# Side-chain preferences of a minibinder against a HicB antitoxin

The starting design was an 88-residue, three-helix minibinder, modelled against the strands and loops of a HicB family antitoxin from a type II toxin-antitoxin system of Pseudomonadota.

Target sequence: MNTFEYAVALTPDEEGGFVVTCRDLPQLVTQGEDVADALREAADAMDEVFAAYMKGRLSFPIPSRVRAGEYPVSPPAETVAKAALYVAMREADISNVQLAARLGVDEKEVRRLLDPHYASKLPRIAQAVAALGKRLVISLDAATLESAKPPVSKARRVVRV

Starting binder: MSIEEELRELGRRFGRAFAEENPDMPAEEAIAFVREAYERALEQMERRARTERERRQVELARLYQRYFLEGFIEAARRLDEERRRRRR

Here is the predicted structure of the unmutated complex.
Amino acid sequence: MNTFEYAVALTPDEEGGFVVTCRDLPQLVTQGEDVADALREAADAMDEVFAAYMKGRLSFPIPSRVRAGEYPVSPPAETVAKAALYVAMREADISNVQLAARLGVDEKEVRRLLDPHYASKLPRIAQAVAALGKRLVISLDAATLESAKPPVSKARRVVRV
Amino acid sequence: MSIEEELRELGRRFGRAFAEENPDMPAEEAIAFVREAYERALEQMERRARTERERRQVELARLYQRYFLEGFIEAARRLDEERRRRRR
């Protein structure tokens, strides 16, 4: 079962801060001022990477083992739940239209359930997963750094053209 | 070792690992996927960069991307060659 938790590497810059990379998600590249900031930026960047995987109908890679000097990171829990729904749909070979028919909703509602940029309630995501013969299992783990700071805003997803 | 050399080596290592974890993916499909994904990520970073430091980090990310592809391609070619030899 994919945990959607991926190992990130932080490479210190002699001018300060870190460049963040992820060997399992090659498009994940971001930066932070310190370790805590870099991990928050990694989680936010991962949100965008997950959106790209789901929109592009790509398979999520199996997470690599976290090695010395690396940090486990996942996107926000809602995004993880949406990724789980996406994986369940791919395993069942079910299209958005077919899932919408099972749920008695239009296809637009299914597209929203699969888009991290739209807020969705967990019971709705869980209901969709259940319609595919799966169930969401939620677990608790220790925080990576036990940071007291709240998560960084998702302002990075607001496109300015 | 400079950050550029560290990212160069990290990129090559990660690119090689990616090829080894995905041996059945056609190389051209994997290359296209990686390039497209990195282009989008770099465009996002470029739009947000405001300081000289931030712009430098975009260039470091671009460097990492280049060496990731290099490591991936090198490993993919090696794996293909090994498969051909075992089937002779």

Helix 1 lay along target A9, T11 and D13, while helix 2 crossed target P26 and Q27. Helix 3 covered target V19, T21 and V29 and reached the acidic stretch from target D13 to E15. Below, residues belong to the binder unless assigned to the target, and the incumbent is the best design at each point. All structures and outcomes here came from prediction, not from measurement.

## 1. F33R and Y64R

Arginine replaced two aromatics: F33 in helix 2, which touched target L58, and Y64 in helix 3, which rested on target T21 and V29. The modelled interface deteriorated sharply, and no reliable pose emerged. Charge probably suited the surface beneath Y64 poorly, although this mutant did not separate the two mutations.

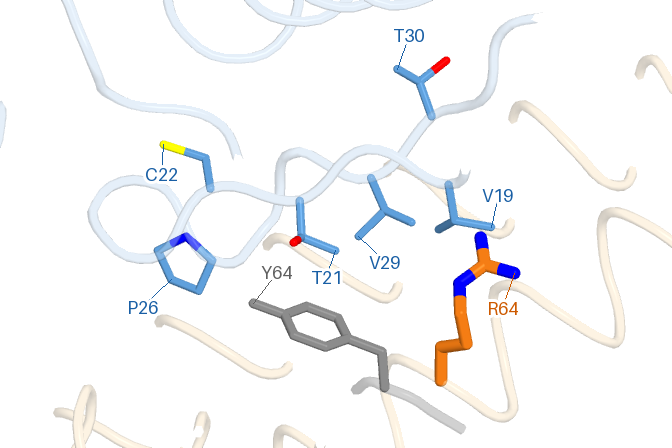
Y64R overlaid on the earlier pose near target T21 and V29, with the old side chain gray, the new one orange and target residues blue. In every panel, a dashed line is a polar contact in that particular model; a bond that most other predictions lack is treated as absent in the text.

## 2. A37L and A61T

Two alanines were enlarged, A37 against target Q27 and A61 against target V29. Together the mutations made the modelled interface deteriorate, leaving the binder's placement uncertain. Crowding was one possible cause, as was threonine's weaker preference for helices.

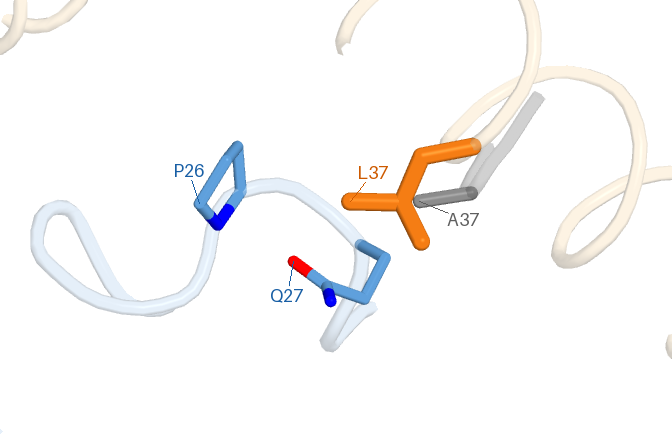
A37L superimposed on the earlier pose beside target P26 and Q27.

## 3. F33Y and A37L

Both mutations fell in helix 2, where F33 met target L58 and A37 met target Q27. The modelled interface held level, and the starting design remained the incumbent. Y33 grazed target S59 and L37 brushed target Y53 and L58; elsewhere, I3 reached target V19 and E21 hydrogen-bonded to target S64. This tolerance of leucine cast suspicion on A61T in mutant 2.

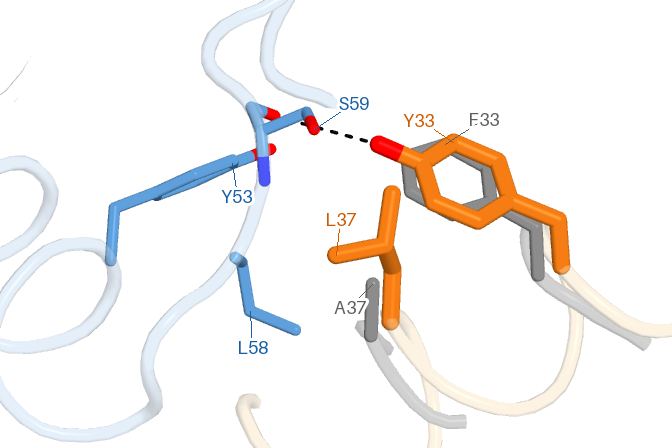
F33Y and A37L near target Y53, L58 and S59, with the old binder overlaid on the new pose.

## 4. R50F and R56Y

Aromatics replaced R50, a loop residue without a stable target contact, and R56 in helix 3, which formed salt bridges with target D13, E14 and E15. The modelled interface deteriorated. No dependable pose was available, but losing positive charge beside the acidic stretch may have contributed.

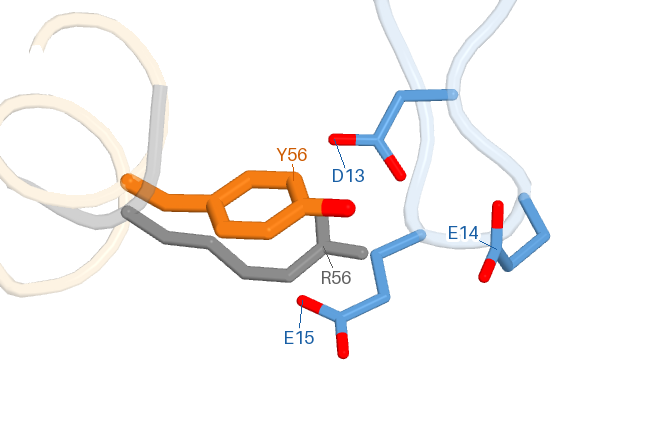
R56Y overlaid on the earlier pose beside target D13, E14 and E15.

## 5. L60I

L60, lying against target V19 from helix 3, became its isomer isoleucine. Deterioration of the modelled interface followed, and the mutant could not be placed with confidence. Since hydrophobicity hardly changed, branching nearer the backbone may have disturbed the fit or the helix.

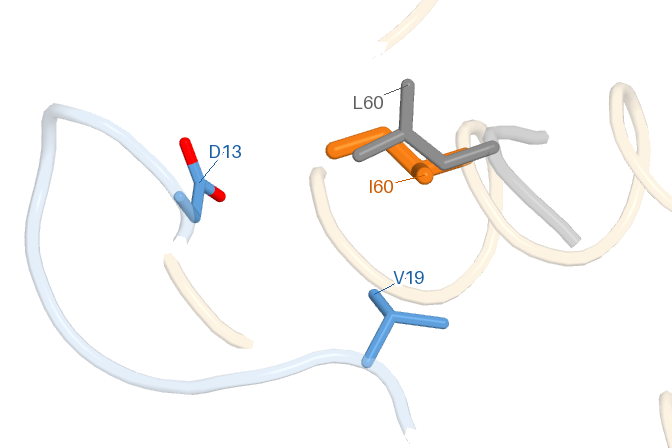
L60I beside target D13 and V19.

## 6. R56A

R56 alone was shortened to alanine, removing the group that paired with target D13, E14 and E15. The modelled interface deteriorated, with no trustworthy pose. Arginine apparently supplied something alanine could not, whether charge, reach or both.

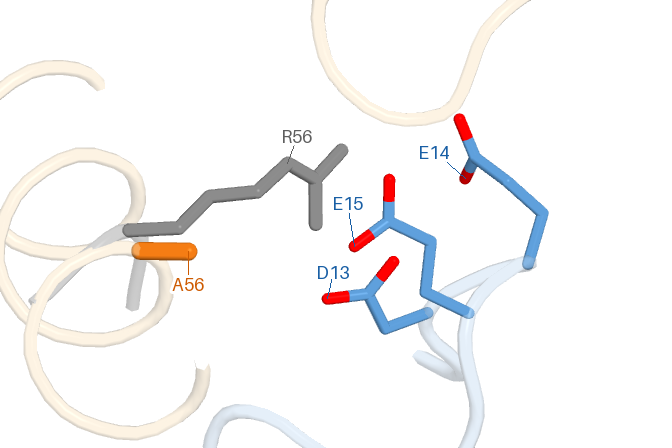
R56A superimposed on the earlier pose near target D13, E14 and E15.

## 7. L7F and Y64N

This mutant enlarged L7, which touched target T11 from helix 1, and put asparagine at Y64, over target T21 and V29. A large deterioration of the modelled interface resulted, and the pose was unresolved. Loss of the Y64 ring, shared with mutant 1, was a plausible cause, though L7F could also have contributed.

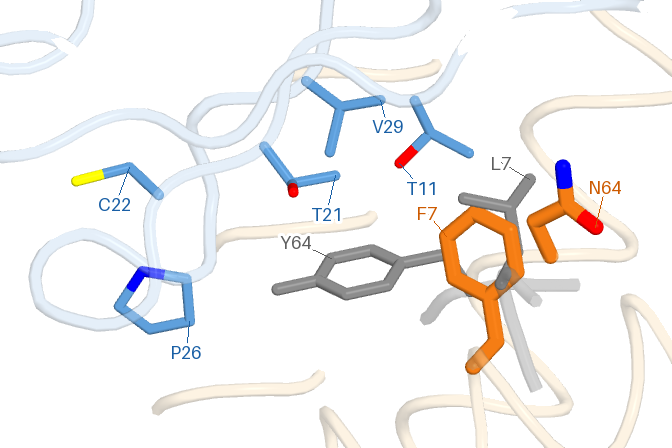
L7F and Y64N overlaid on the earlier pose near target T11, T21 and V29.

## 8. Y38F and R56W

Y38 in helix 2, which contacted target P26 and hydrogen-bonded to its backbone, lost its hydroxyl, while tryptophan replaced the salt-bridging R56. The modelled interface neither improved nor deteriorated appreciably, so neither mutation was kept. F38 lay against target P26 and Q27, and W56 only skimmed target D13. The salt bridges were thus dispensable here, perhaps because tryptophan's bulk or the F38 packing compensated.

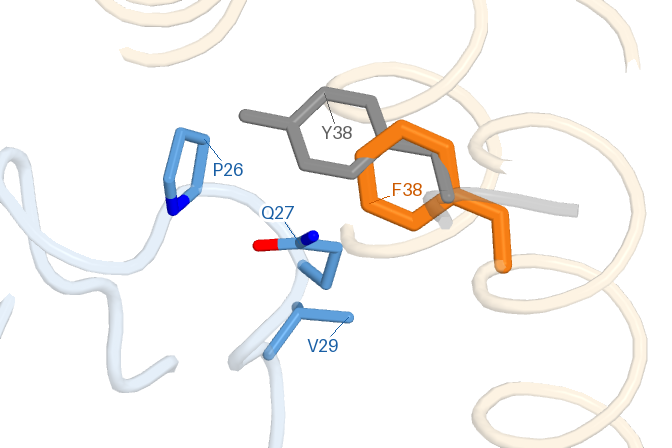
Y38F beside target P26, Q27 and V29.

## 9. A17E

Glutamate replaced A17, a helix 1 residue with no lasting target contact. The modelled interface improved greatly, and this mutant became the incumbent. E17 formed a salt bridge with target R67, while I3 gained packing and a backbone hydrogen bond with target E14. The longer, acidic side chain probably helped anchor helix 1 by reaching a charge that alanine could not use.

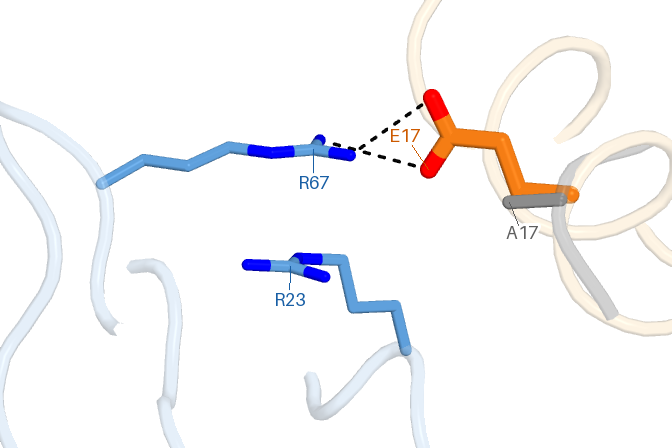
A17E near target R23 and R67.

## 10. Y64G

In the new incumbent, glycine removed the Y64 side chain from target T21 and V29. The modelled interface deteriorated severely, yielding no credible pose. This isolated the importance of Y64, whose ring likely shielded those target residues, although glycine may also have loosened helix 3.

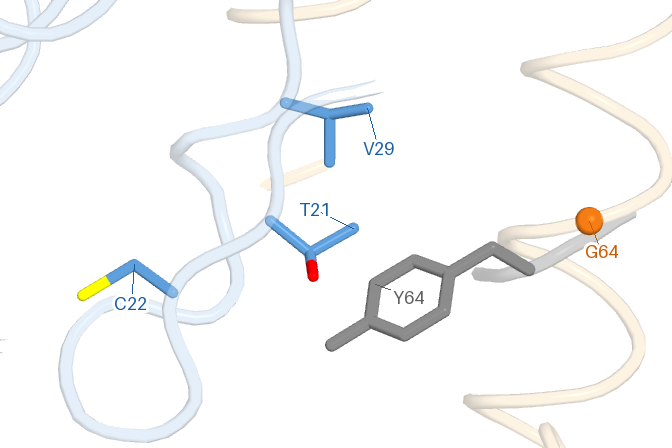
Y64G overlaid on the earlier pose near target T21, C22 and V29.

## 11. E17A and F18Y

E17, the partner of target R67, reverted to alanine, and neighbouring F18, which touched target P26, became tyrosine. Relative to the incumbent, the modelled interface deteriorated. A17 made no persistent contact, Y18 met target D24 and P26, and R53 hydrogen-bonded to the backbone of target G16. These contacts apparently could not make up for the lost salt bridge.

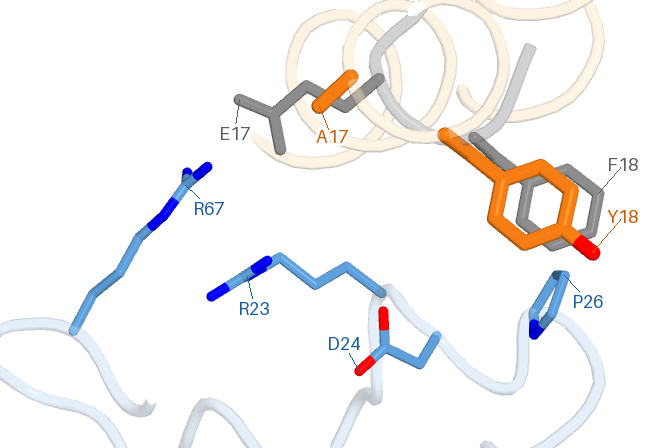
E17A and F18Y with target R23, D24, P26 and R67.

## 12. Y38L and Q57E

Leucine replaced Y38, by now only brushing target P26. Glutamate replaced Q57 in helix 3, which contacted target V19 and Q31 and hydrogen-bonded to the backbone of target G16. The modelled interface improved markedly, and both mutations joined A17E in the incumbent.

L38 settled against target P26 and Q27, while E57 packed against and hydrogen-bonded to target T30 and Q31. R53 gained packing and a backbone hydrogen bond with target Q31, and L7 shifted from target T11 to target V19. F18 lost target P26, and A37 lost target Q27. Better nonpolar fit and hydrogen bonding along the strand may both have helped; neither mutation was tested alone.

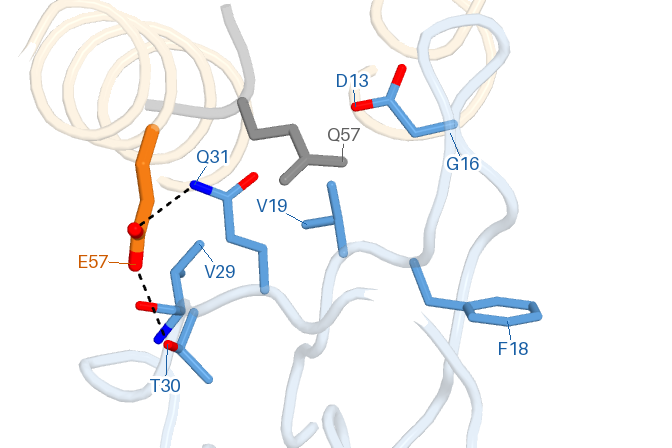
Q57E among target G16, V19, T30 and Q31.

## 13. I73E

I73 in helix 3, which had no regular target partner, became glutamate. The modelled interface was essentially unchanged, and the incumbent stood. E73 also stayed clear of the target, which probably explained the indifference.

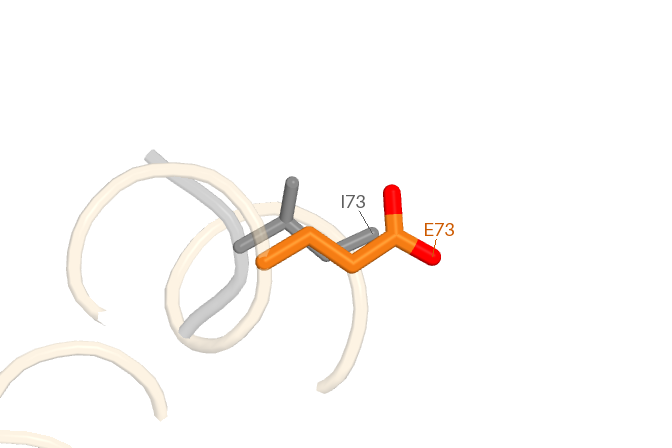
I73E, with no target residue close enough to draw.

## 14. F14H and A41K

Histidine replaced F14, which lay on target A9 and R23, and lysine replaced A41, beside target Q27. With no clear change in the modelled interface, the pair was set aside. H14 retained only target R23, K41 still met target Q27, and E57 gained a hydrogen bond to the backbone of target Q31. Both sites seemed able to accommodate polar side chains.

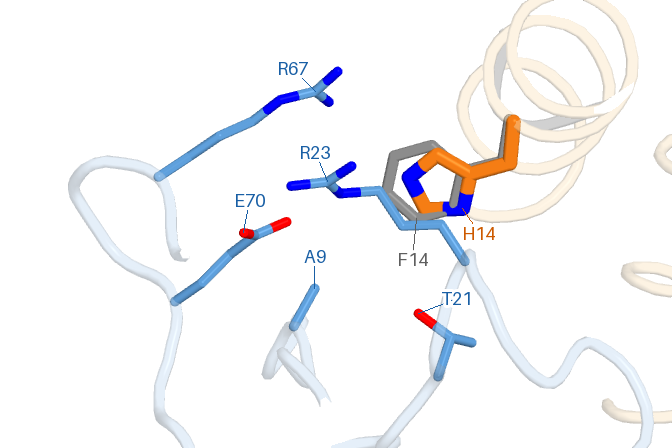
F14H near target A9, T21 and R23.

## 15. R88Q

The terminal R88, which lacked a consistent target contact, was mutated to glutamine. The modelled interface stayed much as it was, and the mutation was not retained. Q88 found no partner either, suggesting that this charge mattered little.

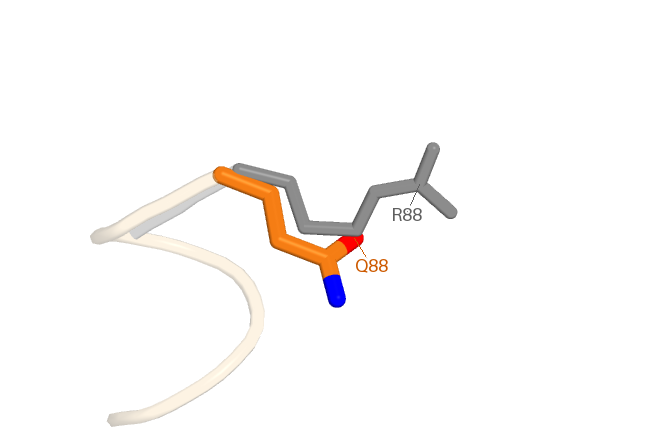
R88Q, with no target residue in drawing range.

## 16. F33R

Arginine again replaced F33 beside target L58, this time alone. The modelled interface held steady, leaving the incumbent in place. R33 kept no stable target contact, so that packing appeared expendable. This pointed to Y64R in mutant 1, although the backgrounds differed.

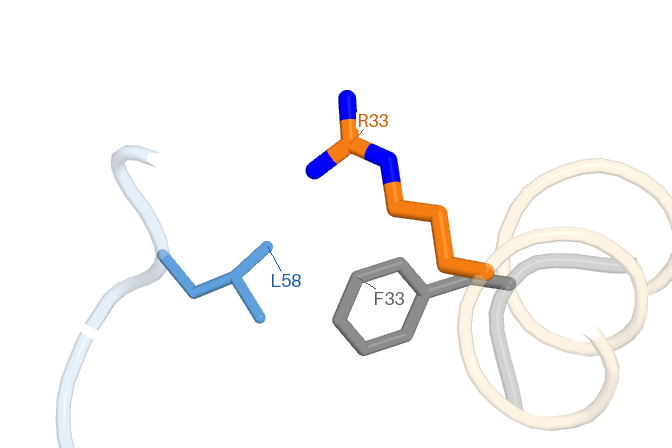
F33R beside target L58.

## 17. L38R and F68Y

L38, against target P26 and Q27, became arginine, and F68, touching target P26 from helix 3, became tyrosine. The modelled interface deteriorated. R38 lost its hold on the target, whereas Y68 touched target R23 and P26 and hydrogen-bonded to the former's backbone, and F18 reached target P61. Lost leucine packing probably outweighed these gains, but F68Y was not isolated.

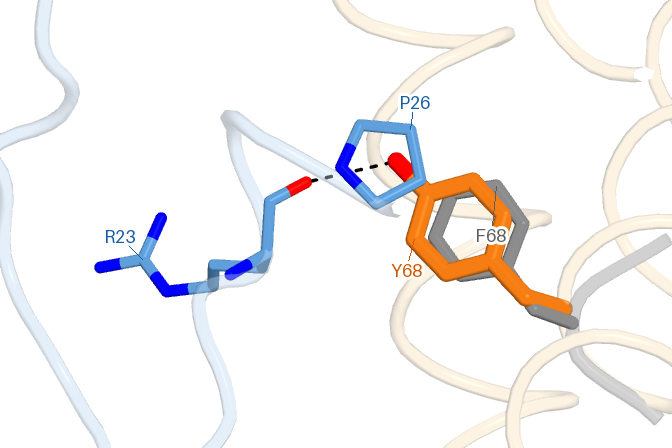
F68Y beside target R23 and P26.

## The final design and the target's preferences

The best design was mutant 12, carrying A17E, Y38L and Q57E. Its modelled interface was confidently predicted and greatly improved over the start.

Final binder: MSIEEELRELGRRFGREFAEENPDMPAEEAIAFVREALERALEQMERRARTERERREVELARLYQRYFLEGFIEAARRLDEERRRRRR

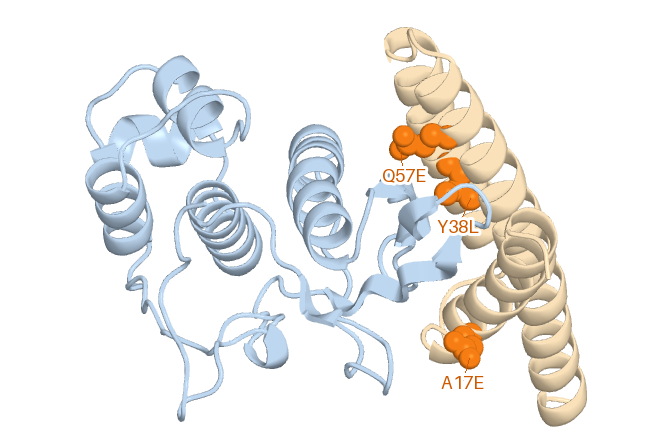
The final complex, with the target pale blue, the binder pale orange and side chains differing from the start as orange spheres.

The predictions favored a largely nonpolar centre flanked by polar anchors. Single mutations gave the clearest support to an aromatic Y64 over target T21 and V29, and an acidic E17 facing target R67. Nonpolar L38 on target P26 and Q27, and hydrogen-bonding E57 at target T30 and Q31, were favored as a pair. Arginine was preferred to alanine at position 56 and leucine to isoleucine at 60; less certainly, a small residue suited 61.

The models argued against removing the Y64 ring or the E17 charge and, more tentatively, against arginine at 38. Positions 14, 33, 41, 73 and 88 tolerated the mutations tried, without predicted gain.